User: The target is a BLUF domain-containing protein from Hyphomonas: MFRLIYVSTAKFGLAETDLSNILEEATTANAQRGITGALLFNGLNFLQLLEGEQRDVRETYQRIVRDPRHTSVVTILQEDADERVFPDWSMQLKARPSTANPDFGDGTDFSDVTGRGMPEHLSRIFGNFDTLKG

The starting nanobody is: EVQLLESGGGEVQPGGSLRLSCAASGFTDEVLAMSWYRQAPGKQREWVSTIHLDGDAHYAESVKGRFTISRDNAKNTLYLQMSSLRAEDTAVYYCAALTIDRRLGAFLLYWGQGTLVTVKP

Predicted starting complex, target first:
């Protein structure tokens, strides 16, 4: 099983409907490809983890890199893994309200993601992201 | 001013070796990760390798066992030791640095200008 994490910068002026569309598109496509993961948005950056078969994850990532709703996409890691971190999530979006988008978000903080049992190197990546507030 | 300056590119025969360097300066916040990317003519920019602050390193499948990424945190310098070079490794190699800007509450990504590696056919 293969795991990939990337970070990116949201397009200036990203709307709440853009985030809803991203989640709907990702959930549908990922379920059909056996991809699980989480997508975090803090108002400025996306951080996403994808898990699945290497071919399917890499093909999905290629589409993500071309997505106009964000820029400056950078790979944080790619690795083989024994277990999924999010086996029960086709994709979950966790969004934090920000100065630019004060009403956006479902009220969920990142604790559902950071509180999950995961290897220390992954916990460090998500922990660093969790310290960022707009 | 943040700067990333690559060096060490050049021409090499197949099977040869090169060592790329990227000198980083002007960062006020911690550099969490540094990466090498490459772009061949007419192709998309491709991830090569990433090394984290703690030394944890990751590689694209196409370069595993041939390339070694390292960083010298005291000098803020990133290295890529390339060996067993092939024609398909011909590309402009870019250094990238990922930082946290705590004032903005965001990750910031910085790019170098690139250094050309040519592996003669």
């Amino acid at each position: 099983m293969f795991r990939l994490i990337y970070v990116s910068t949201a397009k200036f002026g990203l709307a709440e409907t853009d985030l809803s569309n991203i989640l709907e598109e990702a959930t549908t496509a990922n379920a059909q490809r056996g991809i699980t993961g989480a997508l975090l948005f803090n108002g400025l950056n996306f951080l996403q983890l994808l898990e699945g078969e290497q071919r399917d994850v890499r093909e999905t990532y290629q589409r993500i890199v071309r997505d106009p709703r964000h820029t400056s996409v950078v790979t944080i890691l790619q690795e083989d893994a024994d277990e999924r971190v999010f086996p029960d999530w086709s994709m979950q979006l966790k969004a934090r309200p920000s100065t630019a988008n004060p009403d956006f978000g479902d009220g969920t903080d990142f604790s559902d993601v950071t509180g999950r049992g995961m290897p220390e190197h992954l916990s460090r990546i998500f922990g660093n992201f969790d310290t960022l507030k707009g | 001013e943040v700067q990333l300056l690559e060096s060490g590119g050049g021409e090499v025969q197949p099977g040869g070796s090169l060592r790329l360097s990227c000198a980083a300066s002007g960062f006020t916040d911690e550099v969490l990760a540094m990466s090498w990317y490459r772009q061949a003519p007419g192709k998309q920019r491709e991830w090569v390798s990433t090394i984290h602050l703690d030394g944890d390193a990751h590689y694209a499948e196409s370069v595993k066992g041939r390339f070694t990424i390292s960083r010298d945190n005291a000098k803020n310098t990133l290295y890529l030791q390339m060996s067993s070079l092939r024609a398909e490794d011909t590309a402009v190699y870019y250094c990238a640095a990922l930082t946290i800007d705590r004032r903005l509450g965001a990750f910031l990504l910085y790019w170098g200008q690139g250094t050309l590696v040519t592996v003669k056919p």

How does it sit on the target?

Advisor: The structures and binding outcomes here all come from computation rather than measurement. Numbering runs sequentially along each chain, without an antibody scheme.

In the binder's CDR3, F107 nestles among target V7, N45, F129 and L132, and its backbone hydrogen-bonds to N45. Binder L98, I100, A106 and L109 meet target V7, L132, L44 and V74, respectively. In CDR2, H52 and H58 rest on target strand residues I76 and L77, while D54 forms a salt bridge with R124 on a target helix. Framework Y37 and W47 also engage that strand, around target T75.

User: What happens with A106V, F107Y and L109Y?

Advisor: The predicted effect is negative, so the starting design remains the parent sequence, the best so far on which each mutant is built. All three substitutions enlarge CDR3 side chains that already touch the target, and Y107 brings a hydroxyl to a mostly nonpolar site. Crowding is plausible, but the mutant cannot be placed reliably.

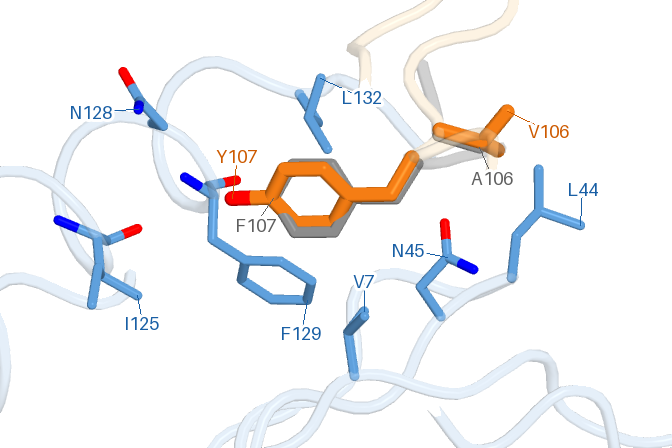
F107Y and A106V are shown near target V7, L44 and F129, with old side chains gray, new ones orange and target residues blue. These views use one predicted model apiece and draw its polar contacts as dashes; the discussion ignores those that don't recur across predictions.

User: And D56Q, A106Y and F107V?

Advisor: Together they have a negative predicted effect. Valine probably cannot fill the space F107 occupies between target V7 and F129, and tyrosine may be too large beside target L44. Binder D56 only grazes target H121. Without a dependable pose, the causes remain uncertain.

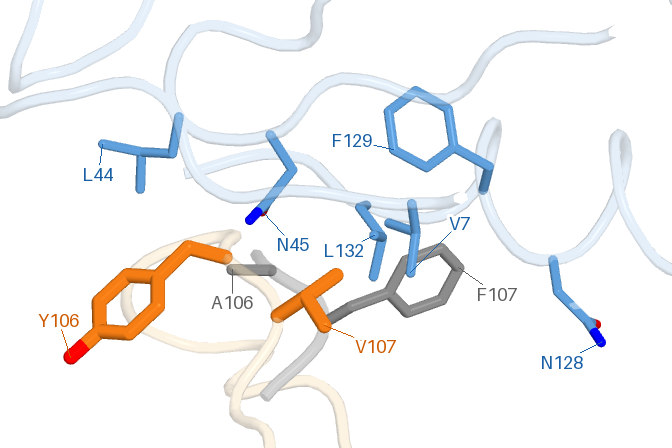
F107V and A106Y appear beside target V7, L44 and F129.

User: How about D56I, L98M and G105W?

Advisor: This mutant's predicted effect is negative. In the parent sequence, L98 lies against target V7, and the G105 backbone hydrogen-bonds to target N42. Glycine permits backbone shapes that tryptophan resists, so the loop may distort, though its new position is unresolved.

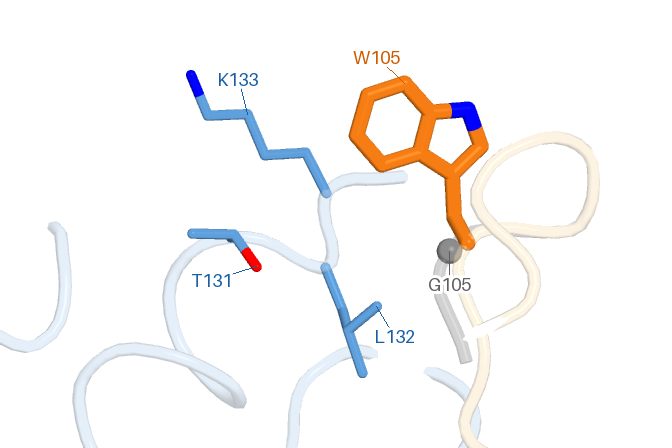
G105W is drawn with target T131, L132 and K133.

User: What do I100V and A106G do?

Advisor: Their predicted effect is negative. Both trim CDR3 side chains, which could weaken packing against target loop residues L132 and L44, and glycine adds flexibility. No trustworthy arrangement emerges to check this.

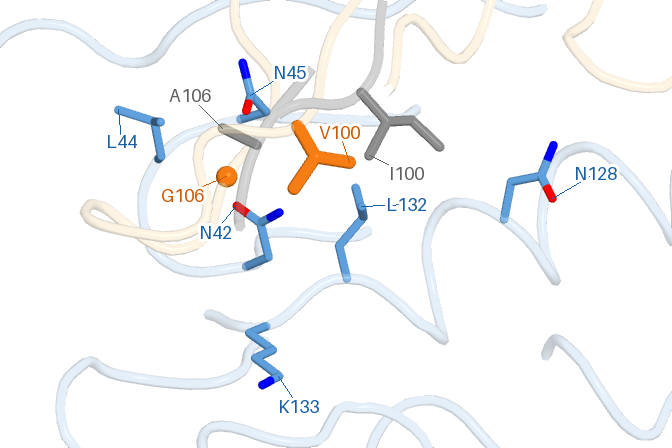
A106G and I100V are shown near target L44, N45 and L132.

User: What about R102Y, A106N and L109F?

Advisor: The combination is negative in predicted effect. In the parent sequence, R102 brushes target T131, A106 meets target L44, and L109 covers target V74. A polar asparagine may suit L44 poorly, but the mutant's placement is uncertain and no substitution is isolated.

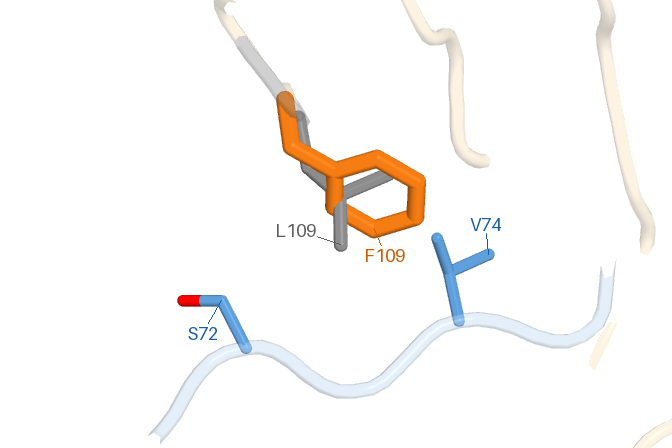
L109F is overlaid on the parent sequence's pose, near target S72 and V74.

User: And L104I alone?

Advisor: The predicted effect is neutral, and the parent sequence stays. Leucine only skims target L44, K133 and G134, and isoleucine, similarly nonpolar, skims L44 and G134. Binder G105 gains a backbone hydrogen bond with target G134, without evident benefit.

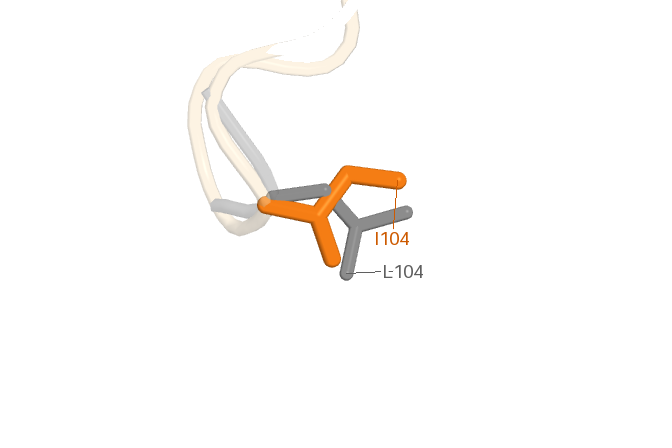
L104I is shown with no target residue close enough to draw.

User: How do T50H and G105L fare?

Advisor: They have a negative predicted effect. T50 in CDR2 lightly touches target T75 and I76, where histidine may lack room. Leucine, like tryptophan earlier, could disturb the backbone bond from binder position 105 to target N42. Neither idea has a reliable structure behind it.

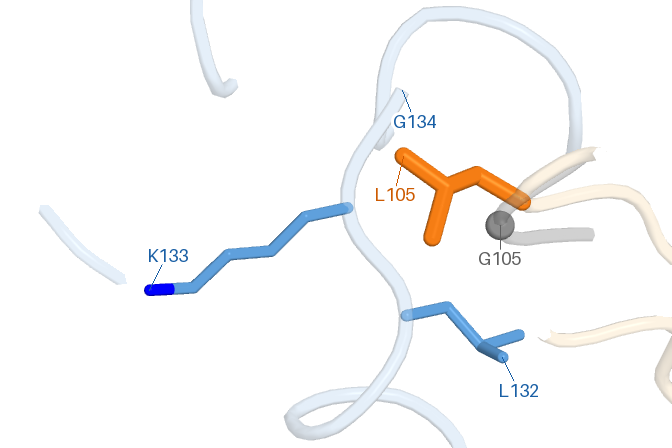
G105L is laid onto the parent sequence's pose beside target L132, K133 and G134.

User: What if T50H comes with H58N and L109H?

Advisor: Here the predicted effect is strongly negative. Binder H58 and L109 normally lie against target L77 and V74. Their replacements probably cover these nonpolar strand residues less well, although the new contacts cannot be established.

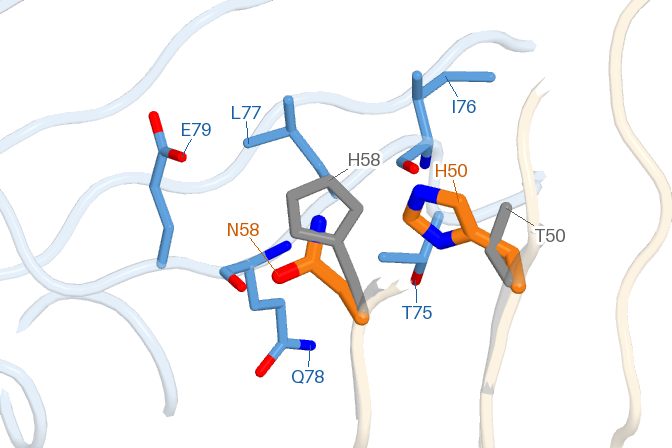
H58N and T50H are superimposed on the parent sequence's pose along target T75 to E79.

User: And L98M with F107L?

Advisor: For this pair the predicted effect is negative. Both original residues contact target V7, and both replacements remain hydrophobic, suggesting that shape matters as well as greasiness. Leucine lacks phenylalanine's broad ring, but the pose is unsettled and methionine could also contribute.

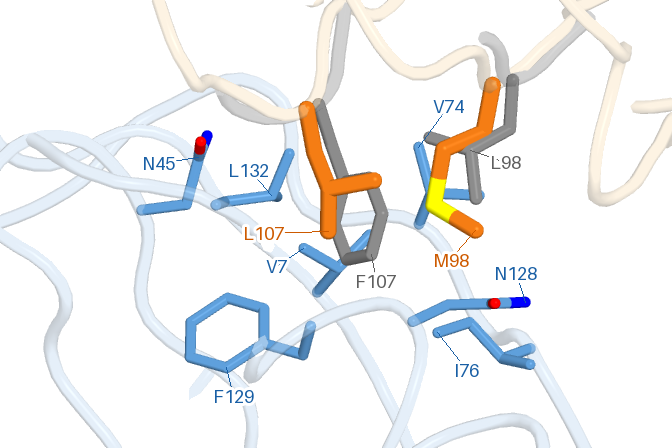
F107L and L98M appear among target V7, I76, F129 and L132.

User: What comes of D101N and L109F?

Advisor: The predicted effect is positive, and both enter the parent sequence. F109 keeps leucine's contact with target V74 and also reaches V7. N101 brushes target L132, where aspartate has no steady contact. Elsewhere, binder L98 meets target I76, and binder H58 and G105 gain hydrogen bonds to the backbones of target Q78 and G134. Broader nonpolar coverage may help, but L109F also occurs in an earlier negative mutant, so the credit belongs to the pair.

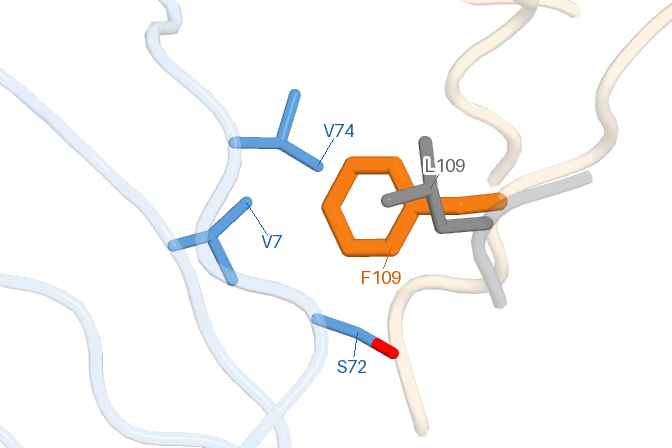
L109F is shown with target V7, S72 and V74.

User: What about H52F, L53D and F109R?

Advisor: These have a positive predicted effect, and all three are carried forward. F52 gives up histidine's hydrogen bond to the target I76 backbone but lies against I76, L77 and I125, a nonpolar patch suited to its ring. R109 loses target V7, keeps V74 and hydrogen-bonds to the S72 backbone. Binder position 53 has no steady contact before or after.

Binder T50 now bonds to the target I76 backbone and binder W47 reaches target L77, while the recently gained H58 and G105 bonds disappear. The substitutions' separate contributions are unknown.

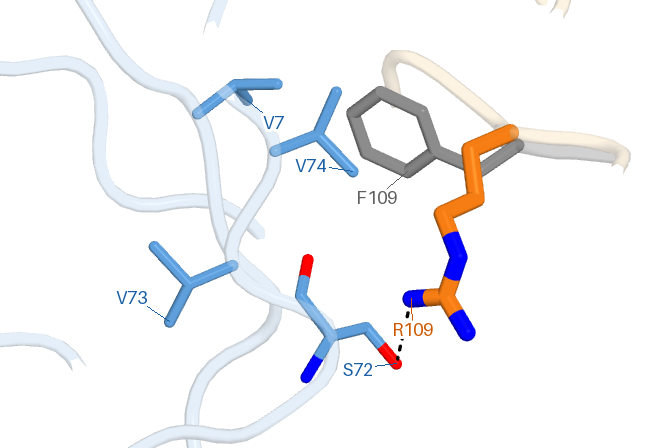
F109R is drawn beside target V7, S72, V73 and V74.

User: And L104D?

Advisor: Its predicted effect is strongly negative. Aspartate, like leucine, only grazes target L44 and K133, and the light touch on G134 goes. A salt bridge between binder K64 and target D80 is lost elsewhere, but the local contacts do not explain so large a drop.

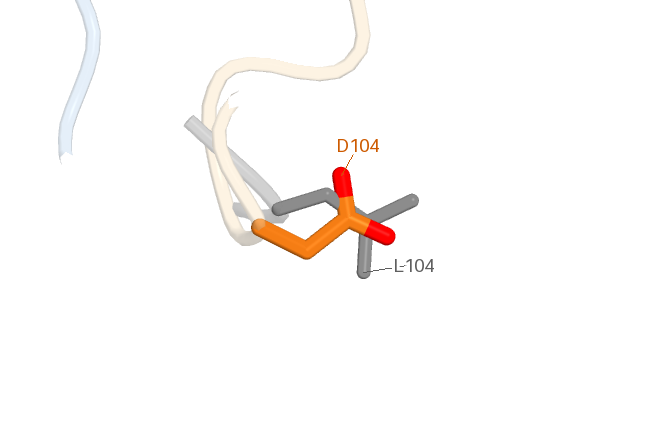
L104D appears without any target residue near enough to draw.

User: How does R102Y with L104E compare?

Advisor: The predicted effect is neutral, so neither is kept. In the current parent sequence, R102 hydrogen-bonds to target N128 and T131 and rests on L132, whereas tyrosine retains only the L132 contact. E104 remains peripheral, and binder F107 gains contact with target I76.

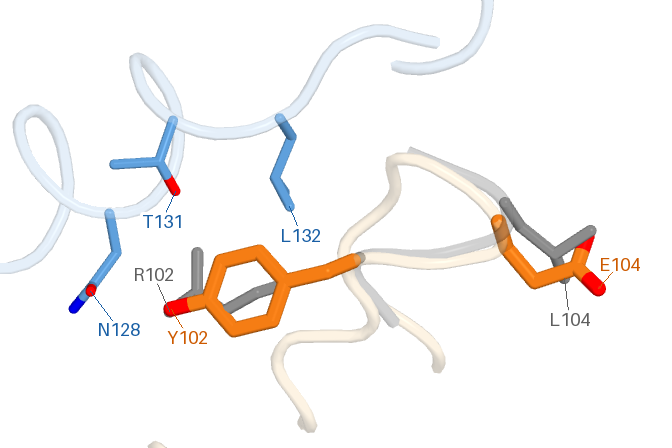
R102Y and L104E are shown with target N128, T131 and L132.

User: What about N101W, A106M and F107V?

Advisor: A strongly negative effect is predicted. Binder N101 and A106, both in light contact with target L132, become bulkier, while position 107 loses the ring that meets target V7, N128, F129 and L132. CDR3 may no longer fit, though no clear binding arrangement emerges.

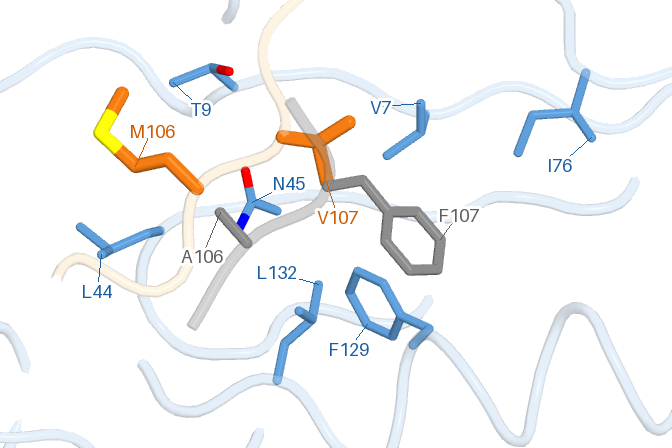
F107V and A106M appear near target V7, L44, F129 and L132.

User: And R102Y by itself?

Advisor: Alone, its predicted effect is strongly negative. Tyrosine again keeps target L132 and loses the bonds to N128 and T131, and binder K64 loses its salt bridge with target D80. Arginine's missing bonds cannot be the whole explanation, because the same substitution is tolerated alongside L104E. The contacts do not show how glutamate compensates.

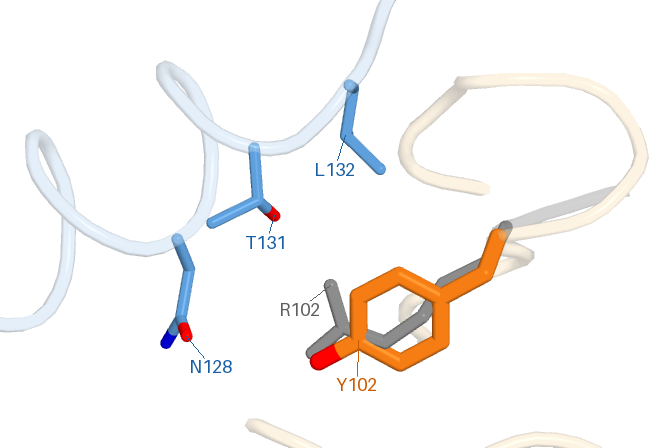
R102Y is drawn against target N128, T131 and L132.

User: What do R102S and F107T give?

Advisor: They give a strongly negative predicted effect. Serine is probably too short for arginine's bonds to target N128 and T131, and threonine puts a small polar group where the ring meets target V7 and F129. This is inference, since the mutant's position is poorly defined.

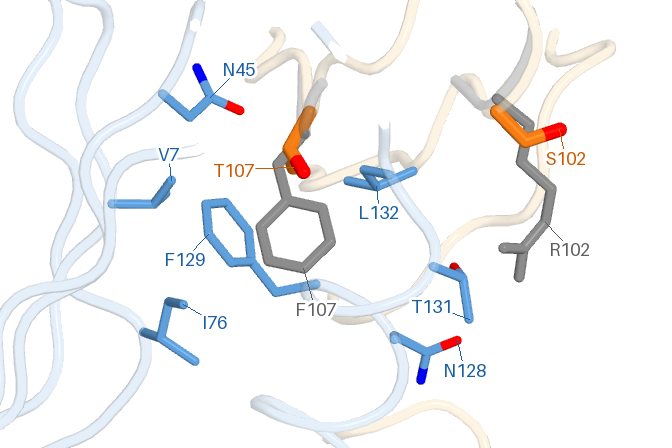
F107T and R102S are overlaid on the parent sequence's pose near target V7, N128, F129 and T131.

User: How about L32I and D54E?

Advisor: The predicted effect is negative. Position 32 in CDR1 grazes target N128 either way, and E54 keeps the salt bridge to target R124 while adding packing. However, binder R102 loses its hydrogen bond to target N128, so these conservative substitutions may shift the fit along the helix.

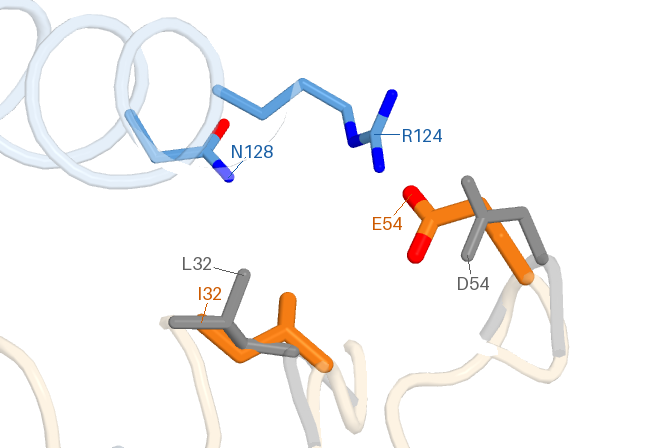
D54E and L32I are shown beside target R124 and N128.

User: And A33L?

Advisor: This substitution's predicted effect is positive, and it joins the parent sequence. Alanine at this CDR1 position has no steady target contact, and leucine only just reaches target I76, so the benefit may come through its neighbors. Binder W47 gains a hydrogen bond to the I76 backbone, binder F52 trades I76 for target H121, and binder F107 reaches target L47.

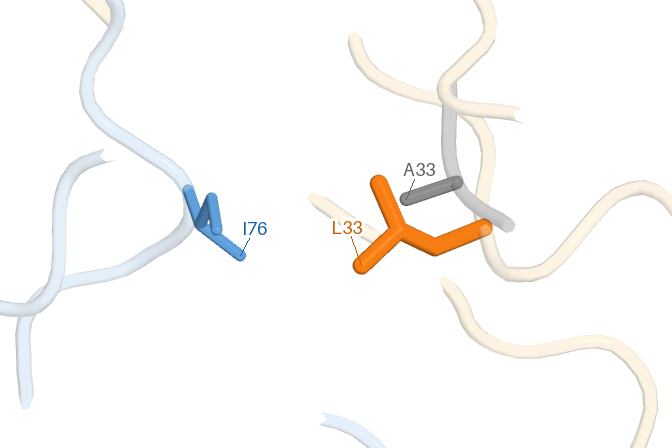
A33L is drawn next to target I76.

User: Which design ranks highest overall?

Advisor: The one carrying A33L, H52F, L53D, D101N and L109R ranks far above the start in the predictions, with a confidently modelled interface: EVQLLESGGGEVQPGGSLRLSCAASGFTDEVLLMSWYRQAPGKQREWVSTIFDDGDAHYAESVKGRFTISRDNAKNTLYLQMSSLRAEDTAVYYCAALTINRRLGAFLRYWGQGTLVTVKP

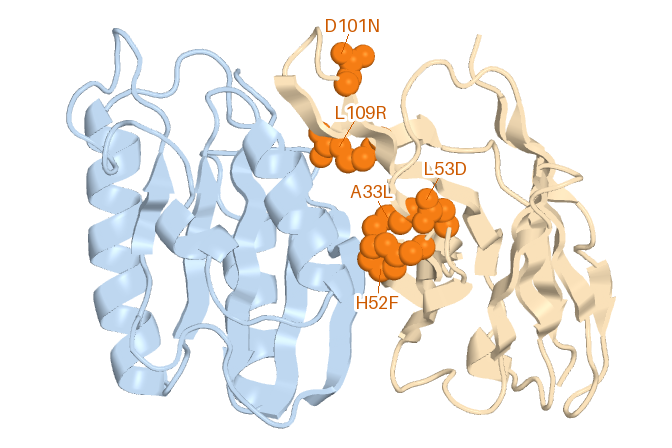
The whole complex shows the target in pale blue and the binder in pale orange, with side chains that differ from the start as orange spheres.

User: What does this target want from a binder?

Advisor: The predictions favor nonpolar coverage bordered by polar contacts. Binder F107 sits among target V7, L47, F129 and L132, while binder W47, F52, H58 and L98 cover the strand around target I76 and L77. Leucine is favored over alanine at nearby binder position 33.

Around that core, binder Y37, W47 and T50 hydrogen-bond to the target strand's backbone, and acidic D53 and D54 both pair with target R124 in the final model. Binder R102 bonds to target N128. Binder R109 combines packing on target V7 and V74 with hydrogen bonds to T9 and S72.

The predictions also favor keeping binder G105, A106 and F107, since every mutant altering them fares worse, though always with other substitutions present. They disfavor histidine at binder position 50 in both combinations tried, the L32I and D54E pair, and either L104D or R102Y alone.